An alanine on a strand of the target, a DUF3368 domain-containing protein from a Thermoprotei archaeon, marked the site: its backbone paired with CDR3 of the starting nanobody, amid nonpolar side chains and a few charged ones. Every structure and outcome described here was computed, and none was measured.

Target sequence: MQKLNASFDSTPLIYFAKARKIEILLNLFNPIIDREVYREAVERGISKGFRDALLIRDIVKSGNIRIIDVKIDVSKYLKIYRIGRGEISTIFLVKRGDADLAIIDDSYARNIAKKWG

Starting nanobody: EVQLVESGGGLVRAGGSLRLSCAASLRSDTRSRYLMGWFRQDPGKEREFVAAIRLGDGRPSYPDSVKGRFTISKDNARNAVYLQMNNLKPEDTAVYYCAVIPVIPSPGSRFPYWGQGTQVTVSS

Predicted structure:
Amino acid sequence: MQKLNASFDSTPLIYFAKARKIEILLNLFNPIIDREVYREAVERGISKGFRDALLIRDIVKSGNIRIIDVKIDVSKYLKIYRIGRGEISTIFLVKRGDADLAIIDDSYARNIAKKWG
Amino acid sequence: EVQLVESGGGLVRAGGSLRLSCAASLRSDTRSRYLMGWFRQDPGKEREFVAAIRLGDGRPSYPDSVKGRFTISKDNARNAVYLQMNNLKPEDTAVYYCAVIPVIPSPGSRFPYWGQGTQVTVSS
């Protein structure tokens, strides 16, 4: 079923997994994430023994969260804005049109995203 | 909070057309930060995405089930969106809900903001 796409930074994605609310999300939106968000939420989470990371991994494996690599050089934005690569990539997925909305926990990063339009 | 009012539902025979309207209480200086759109719901089922439009640049989105039959448009001066539904089928029968969705939601905010719904019934 085609739905609106929502890009997620790692912090809110982990929050929804810990709260067992990912299924509610999937009813309304298709979550998409950049590779860096997957590395942070899943790979690093598994290495630290976090069970929410296993849940996210399984949902990605089932095709219910899609990974989209941001190929555009974001390094200049990292220097200017002092926000993480995952945050920039999450914003850029909306700016590029892969996502319809962006879920970002950090208030500074959200303000930057609003300025980019 | 955002107030939403839908209108334009009704009963129509298969092959017919309806036009839904939704007016939203959005400020003109922040309107471009939102999507507006339509979801529909059969009894006992989850809401299904139907159409959305970015109020900032007018980019529409549709699922394949309605492409070519449904068209979403906006009128920023009236804070309104319209859904033109052509070649209606009995499967399009549902309650249609207008939705307002922030492109960058604030933490703890509730979204989508939902209207009350308007019934669309397509008879065979």

Numbering is sequential along each chain and follows no antibody scheme. Target residues are labelled as such, and all others belong to the binder. Each variant was made from, and compared with, the best design at that point, called the template.

Owing to I104Q and F111I in CDR3, the complex was predicted to weaken greatly. I104 had rested against target R110, A113 and K114, and F111 had covered target F29, L101 and I103. The variant could not be placed reliably. A polar amide and a smaller side chain may have cost nonpolar contact, but their effects were not separated.

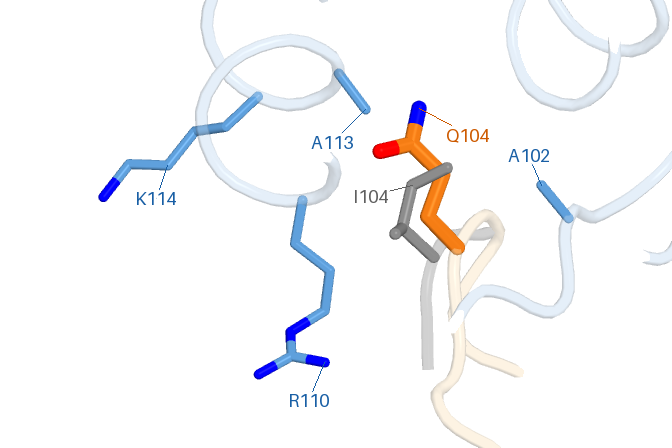
I104Q beside target A102, R110, A113 and K114, with the old side chain gray, the new one orange and target residues blue. In every panel, a dashed line is a polar contact in that particular model; the text follows the consensus of the predictions, so the two can differ.

Once V103I and S106D were introduced in CDR3, the binder was expected to bind about as before. I103 kept the backbone hydrogen bond to target A102, which does not involve the side chain. D106 turned a marginal approach to target R110 and K114 into salt bridges, whose benefit was perhaps offset by the cost of shedding water.

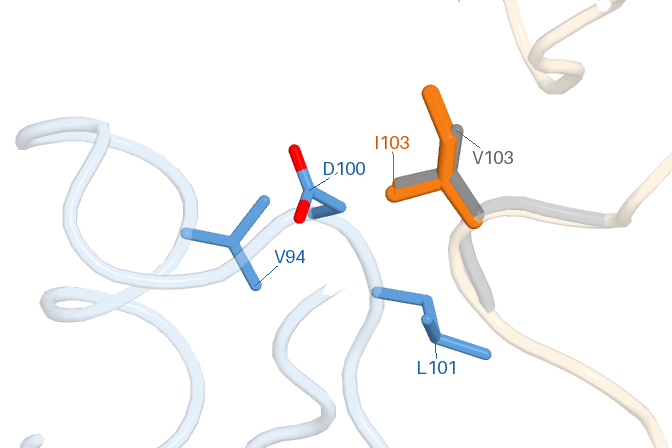
V103I near target V94, D100 and L101.

P107V in CDR3 was evaluated for its effect on binding, and the prediction was neutral. Proline had leaned on target R110, whereas valine met target P12, Y15 and F16 and hydrogen-bonded through its backbone to target D106. I104 meanwhile left target R110 and K114 for target I104 and W116, suggesting an even exchange of contacts.

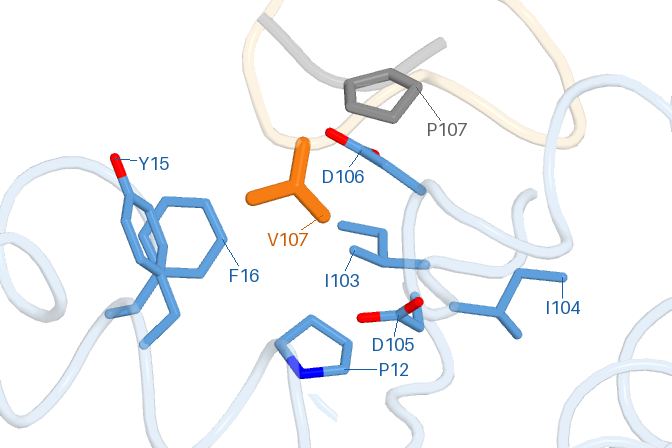
P107V with target P12, Y15, F16 and D106.

Together, R33Q in CDR1 and A52D and S61E in CDR2 lowered predicted affinity sharply. R33 had sat near the like charge of target K114, A52 against target L4, and S61 just within reach of target L4 and D100. No dependable pose emerged. Carboxylates beside a leucine and an aspartate plausibly outweighed any relief of repulsion.

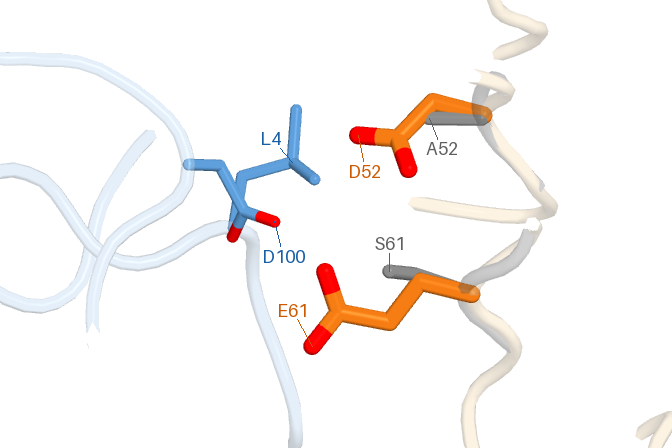
S61E and A52D laid onto the template's pose, near target L4 and D100.

Owing to S61R, the modelled complex strengthened. Where serine had scarcely reached, arginine lay along target D100, formed a salt bridge with it and hydrogen-bonded to the backbone of target K3. A long, complementary charge probably explained the gain, which came although A52 lost target L4 and I101 lost target F29. This variant became the template.

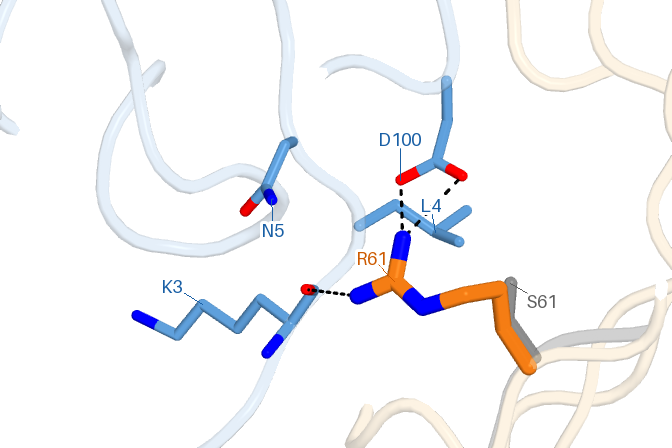
S61R among target K3, L4, N5 and D100.

With L35M in CDR1, the binder was predicted to hold the target as before. Methionine kept leucine's contact with target D100 and extended to target L101. Elsewhere, A52 and R61 gained contact with target L4 while hydrogen bonds to target Q2 and K3 disappeared, changes that apparently balanced.

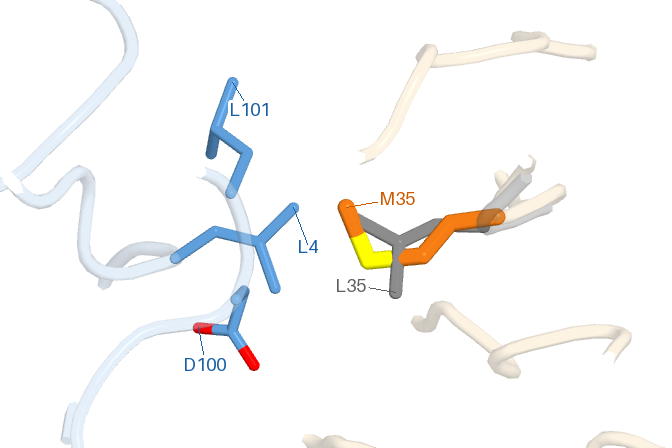
L35M beside target L4, D100 and L101.

R59S in CDR2 and S106Y in CDR3 were evaluated together, and the computed effect was favorable. Serine gave up arginine's contact and hydrogen bond with target G97, while tyrosine settled against target R110, which S106 had only grazed. Aromatic rings suit arginine neighbors, but neither edit was isolated, and contacts with target M1 and L4 also grew. Both edits entered the template.

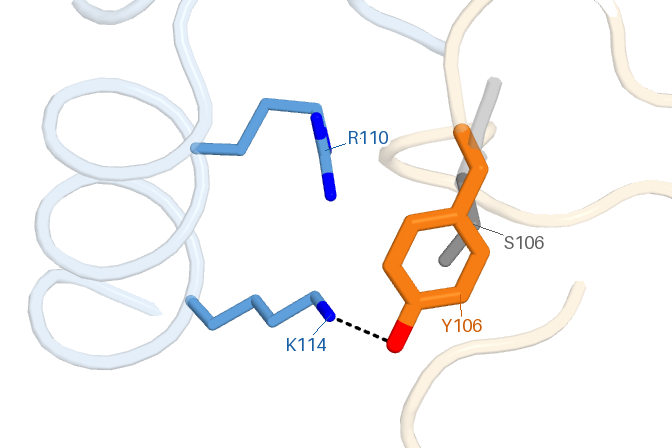
S106Y with target R110 and K114.

The pair S28P and P105L left predicted affinity essentially unchanged. Position 28 in CDR1 made no lasting contact in either form. In CDR3, L105 retained proline's contacts with target L101 and I103 and added backbone hydrogen bonds to target A102 and I104, consistent with leucine having the amide hydrogen that proline lacks. R61, however, drew away from target M1 and L4.

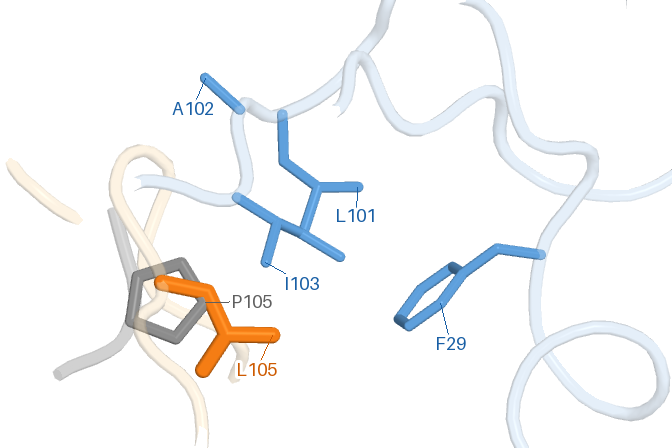
P105L with target F29, L101, A102 and I103.

Owing to I104V and P112L in CDR3, the complex was predicted to weaken substantially. V104 lost isoleucine's hold on target R110, A113 and K114 and only brushed target A102, I104 and I112. L112 hardly reached target F29, on which proline had rested. Either loss of close fit could have been responsible.

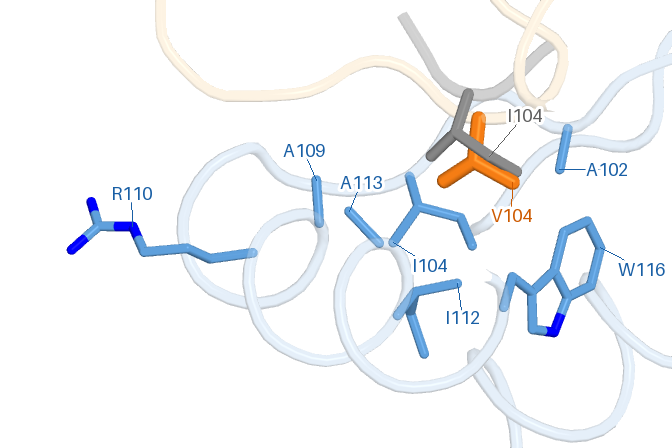
I104V among target A102, I104, R110, I112 and A113.

Once I101D and P112L were introduced, the binder was expected to bind far more loosely. Both original CDR3 residues had touched target F29, and the variant had no trustworthy placement. A carboxylate would be poorly accommodated against that ring, although the shared P112L edit may also have contributed.

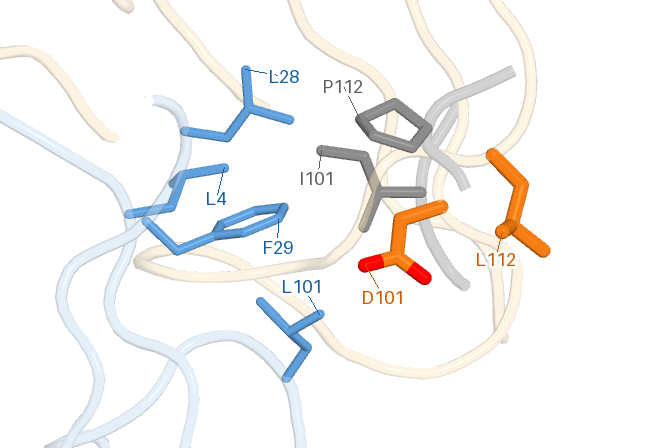
P112L and I101D laid onto the template's pose, near target L4, L28, F29 and L101.

P105L with Y106R was assessed, and the predicted effect was neutral. Leucine again paired its backbone with target A102 and I104. Arginine lost tyrosine's contact with target R110, possibly through charge repulsion, and merely skimmed target I104.

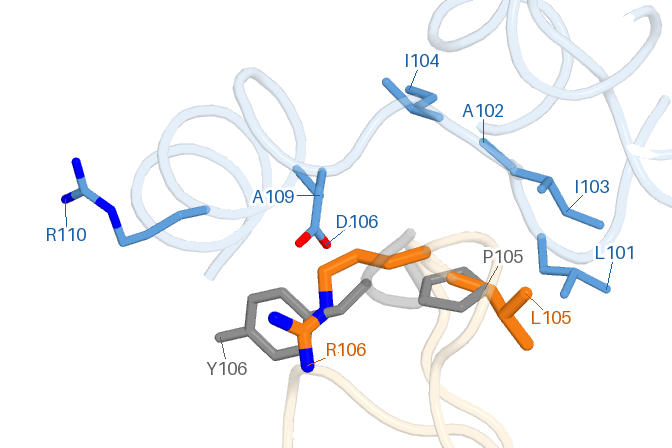
P105L and Y106R near target L101, A102, I103, I104 and R110.

The CDR3 edits P102W, P105Q and P107E lowered computed affinity greatly. Tryptophan engaged target L101 no more than proline had. Q105 made backbone bonds to target A102 and I104 and kept target I103, but lost target L101. E107 abandoned proline's contact with target D105, perhaps repelled by that acid, and P112 left target F29. No single edit could be blamed.

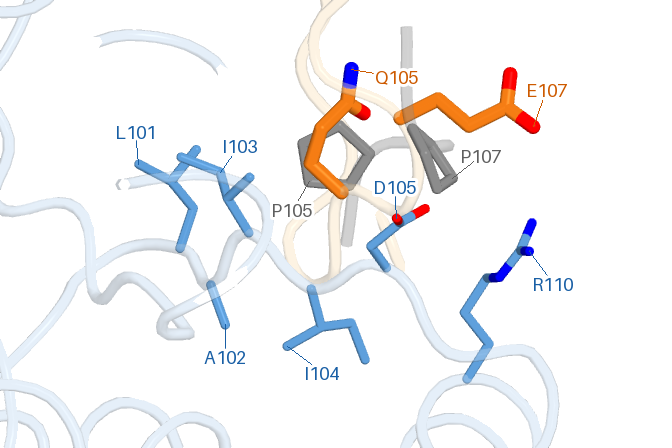
P105Q and P107E near target L101, A102, I103, I104 and D105.

Owing to P112A alone, the modelled complex weakened severely. Alanine lost the contact with target F29, the binder shifted, and I104 moved from target R110, A113 and K114 to target I91. In this template, the proline ring apparently helped to position CDR3.

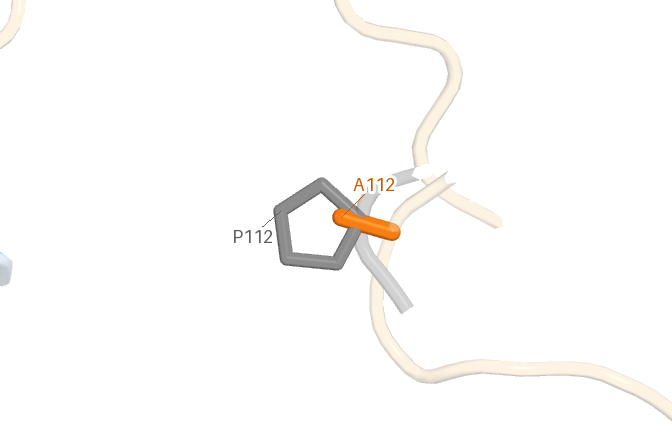
P112A, with the earlier binder laid onto the variant's pose and no target residue close enough to draw.

With R33T, R61S and P102A in place, the binder was predicted to bind much more loosely. R33 had touched target K114 despite their like charges, P102 had grazed target L101, and R61 had bridged to target D100 while contacting target M1 and L4. No reliable pose was obtained. Losing the salt bridge was a plausible contributor, given the earlier S61R result.

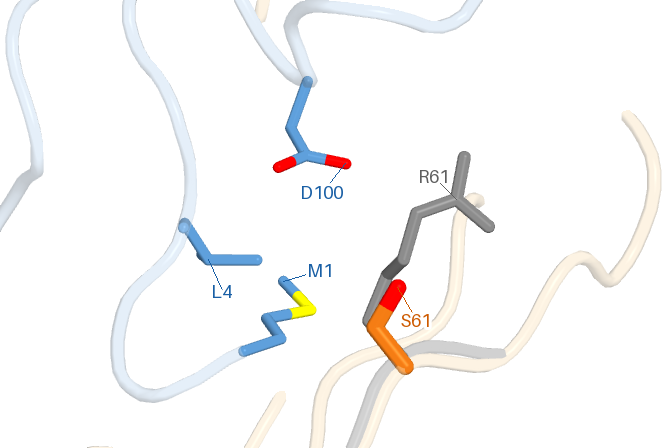
R61S laid onto the template's pose, beside target M1, L4 and D100.

P105L was evaluated on its own, and the prediction was neutral. Leucine preserved the contacts with target L101 and I103 and added the backbone bonds to target A102 and I104, while R61 and framework D64 lost contacts near the target's N terminus. The similar earlier outcomes implied that S28P and Y106R had mattered little alongside it.

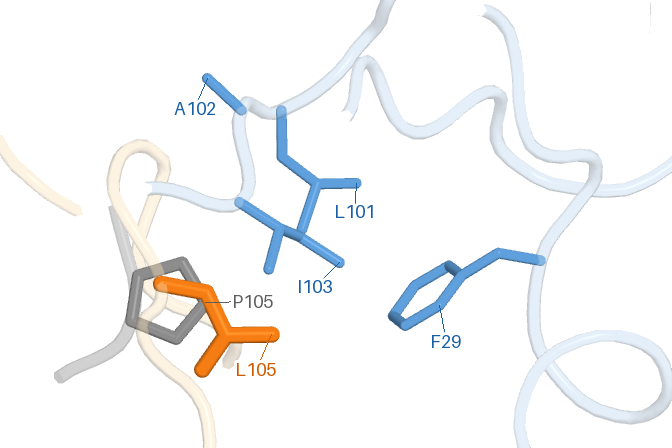
P105L beside target F29, L101, A102 and I103.

Combined, S59L, P105L and P112A raised predicted affinity. L59 gained only a glancing contact with target G97, L105 paired with the backbone of target A102 and I104, and A112 again lost target F29. S32, R33 and R54 gained hydrogen bonds to the backbones of target W116, A113 and V94, respectively, while I104 and Y106 left target R110. Since P105L alone had been neutral and P112A alone very damaging, the edits appeared to depend on one another. Extra backbone pairing may have let CDR3 settle differently without P112, although a role for L59 was not excluded. All three edits entered the template.

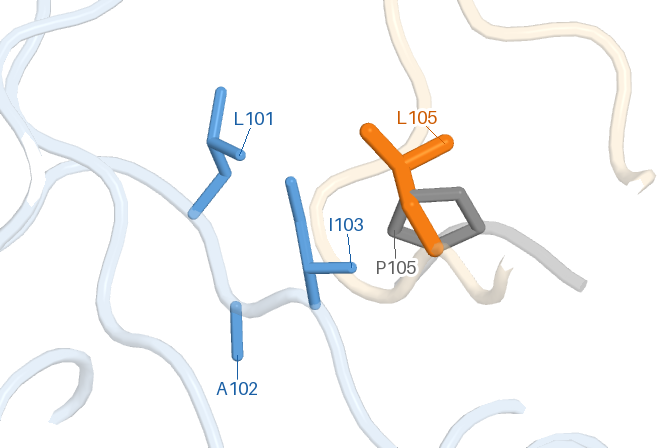
P105L against target L101, A102 and I103.

After P102S, the complex was predicted to hold as before. Serine, like proline, only just reached target L101, suggesting that this side chain carried little of the interface. V103 gained target L101, and F111 exchanged target I103 for target L28. The template was retained.

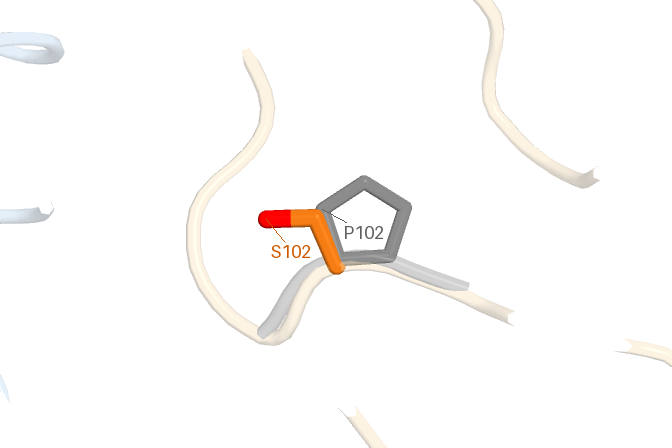
P102S, with no target residue close enough to draw.

The best design overall carried R59L (by way of serine), S61R, P105L, S106Y and P112A. It was predicted to bind far better than the starting nanobody, through a confidently modelled interface.

Final nanobody: EVQLVESGGGLVRAGGSLRLSCAASLRSDTRSRYLMGWFRQDPGKEREFVAAIRLGDGLPRYPDSVKGRFTISKDNARNAVYLQMNNLKPEDTAVYYCAVIPVILYPGSRFAYWGQGTQVTVSS

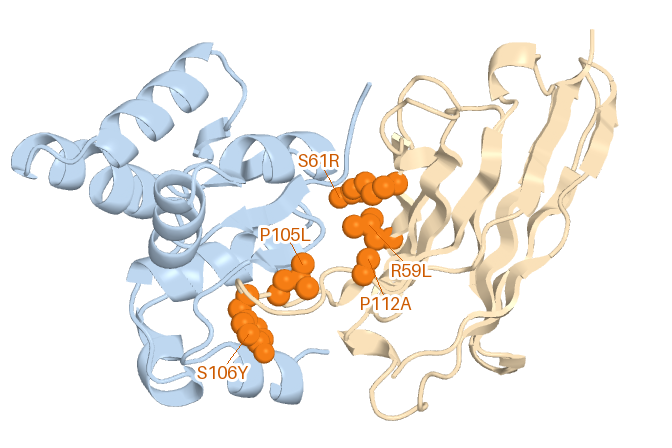
The whole final complex, with the target pale blue, the binder pale orange and side chains that differ from the start as orange spheres.

The predictions favored a CDR3 that paired its backbone with target A102 and I104 through positions 103 and 105, supported by nonpolar side chains. Valine or isoleucine served at 103. In the best design, I104 lay among target I104, A109, I112, A113 and W116, P107 met target P12, Y15 and F16, and F111 covered target F29 and I103. Leucine at 105 and alanine at 112 were favored only in combination, together with L59, and otherwise proline at 112 was preferred. Tyrosine at 106 fitted but was not shown to be essential. The clearest single gain was a long, positive side chain at 61, facing target D100.

The predictions disfavored variants with acids at 52, 61, 101 or 107, a shorter or polar residue at 104, or a smaller one at 111, although each of these came with other edits. Added salt bridges or hydrogen bonds did not reliably improve predicted binding, particularly when contacts were lost elsewhere.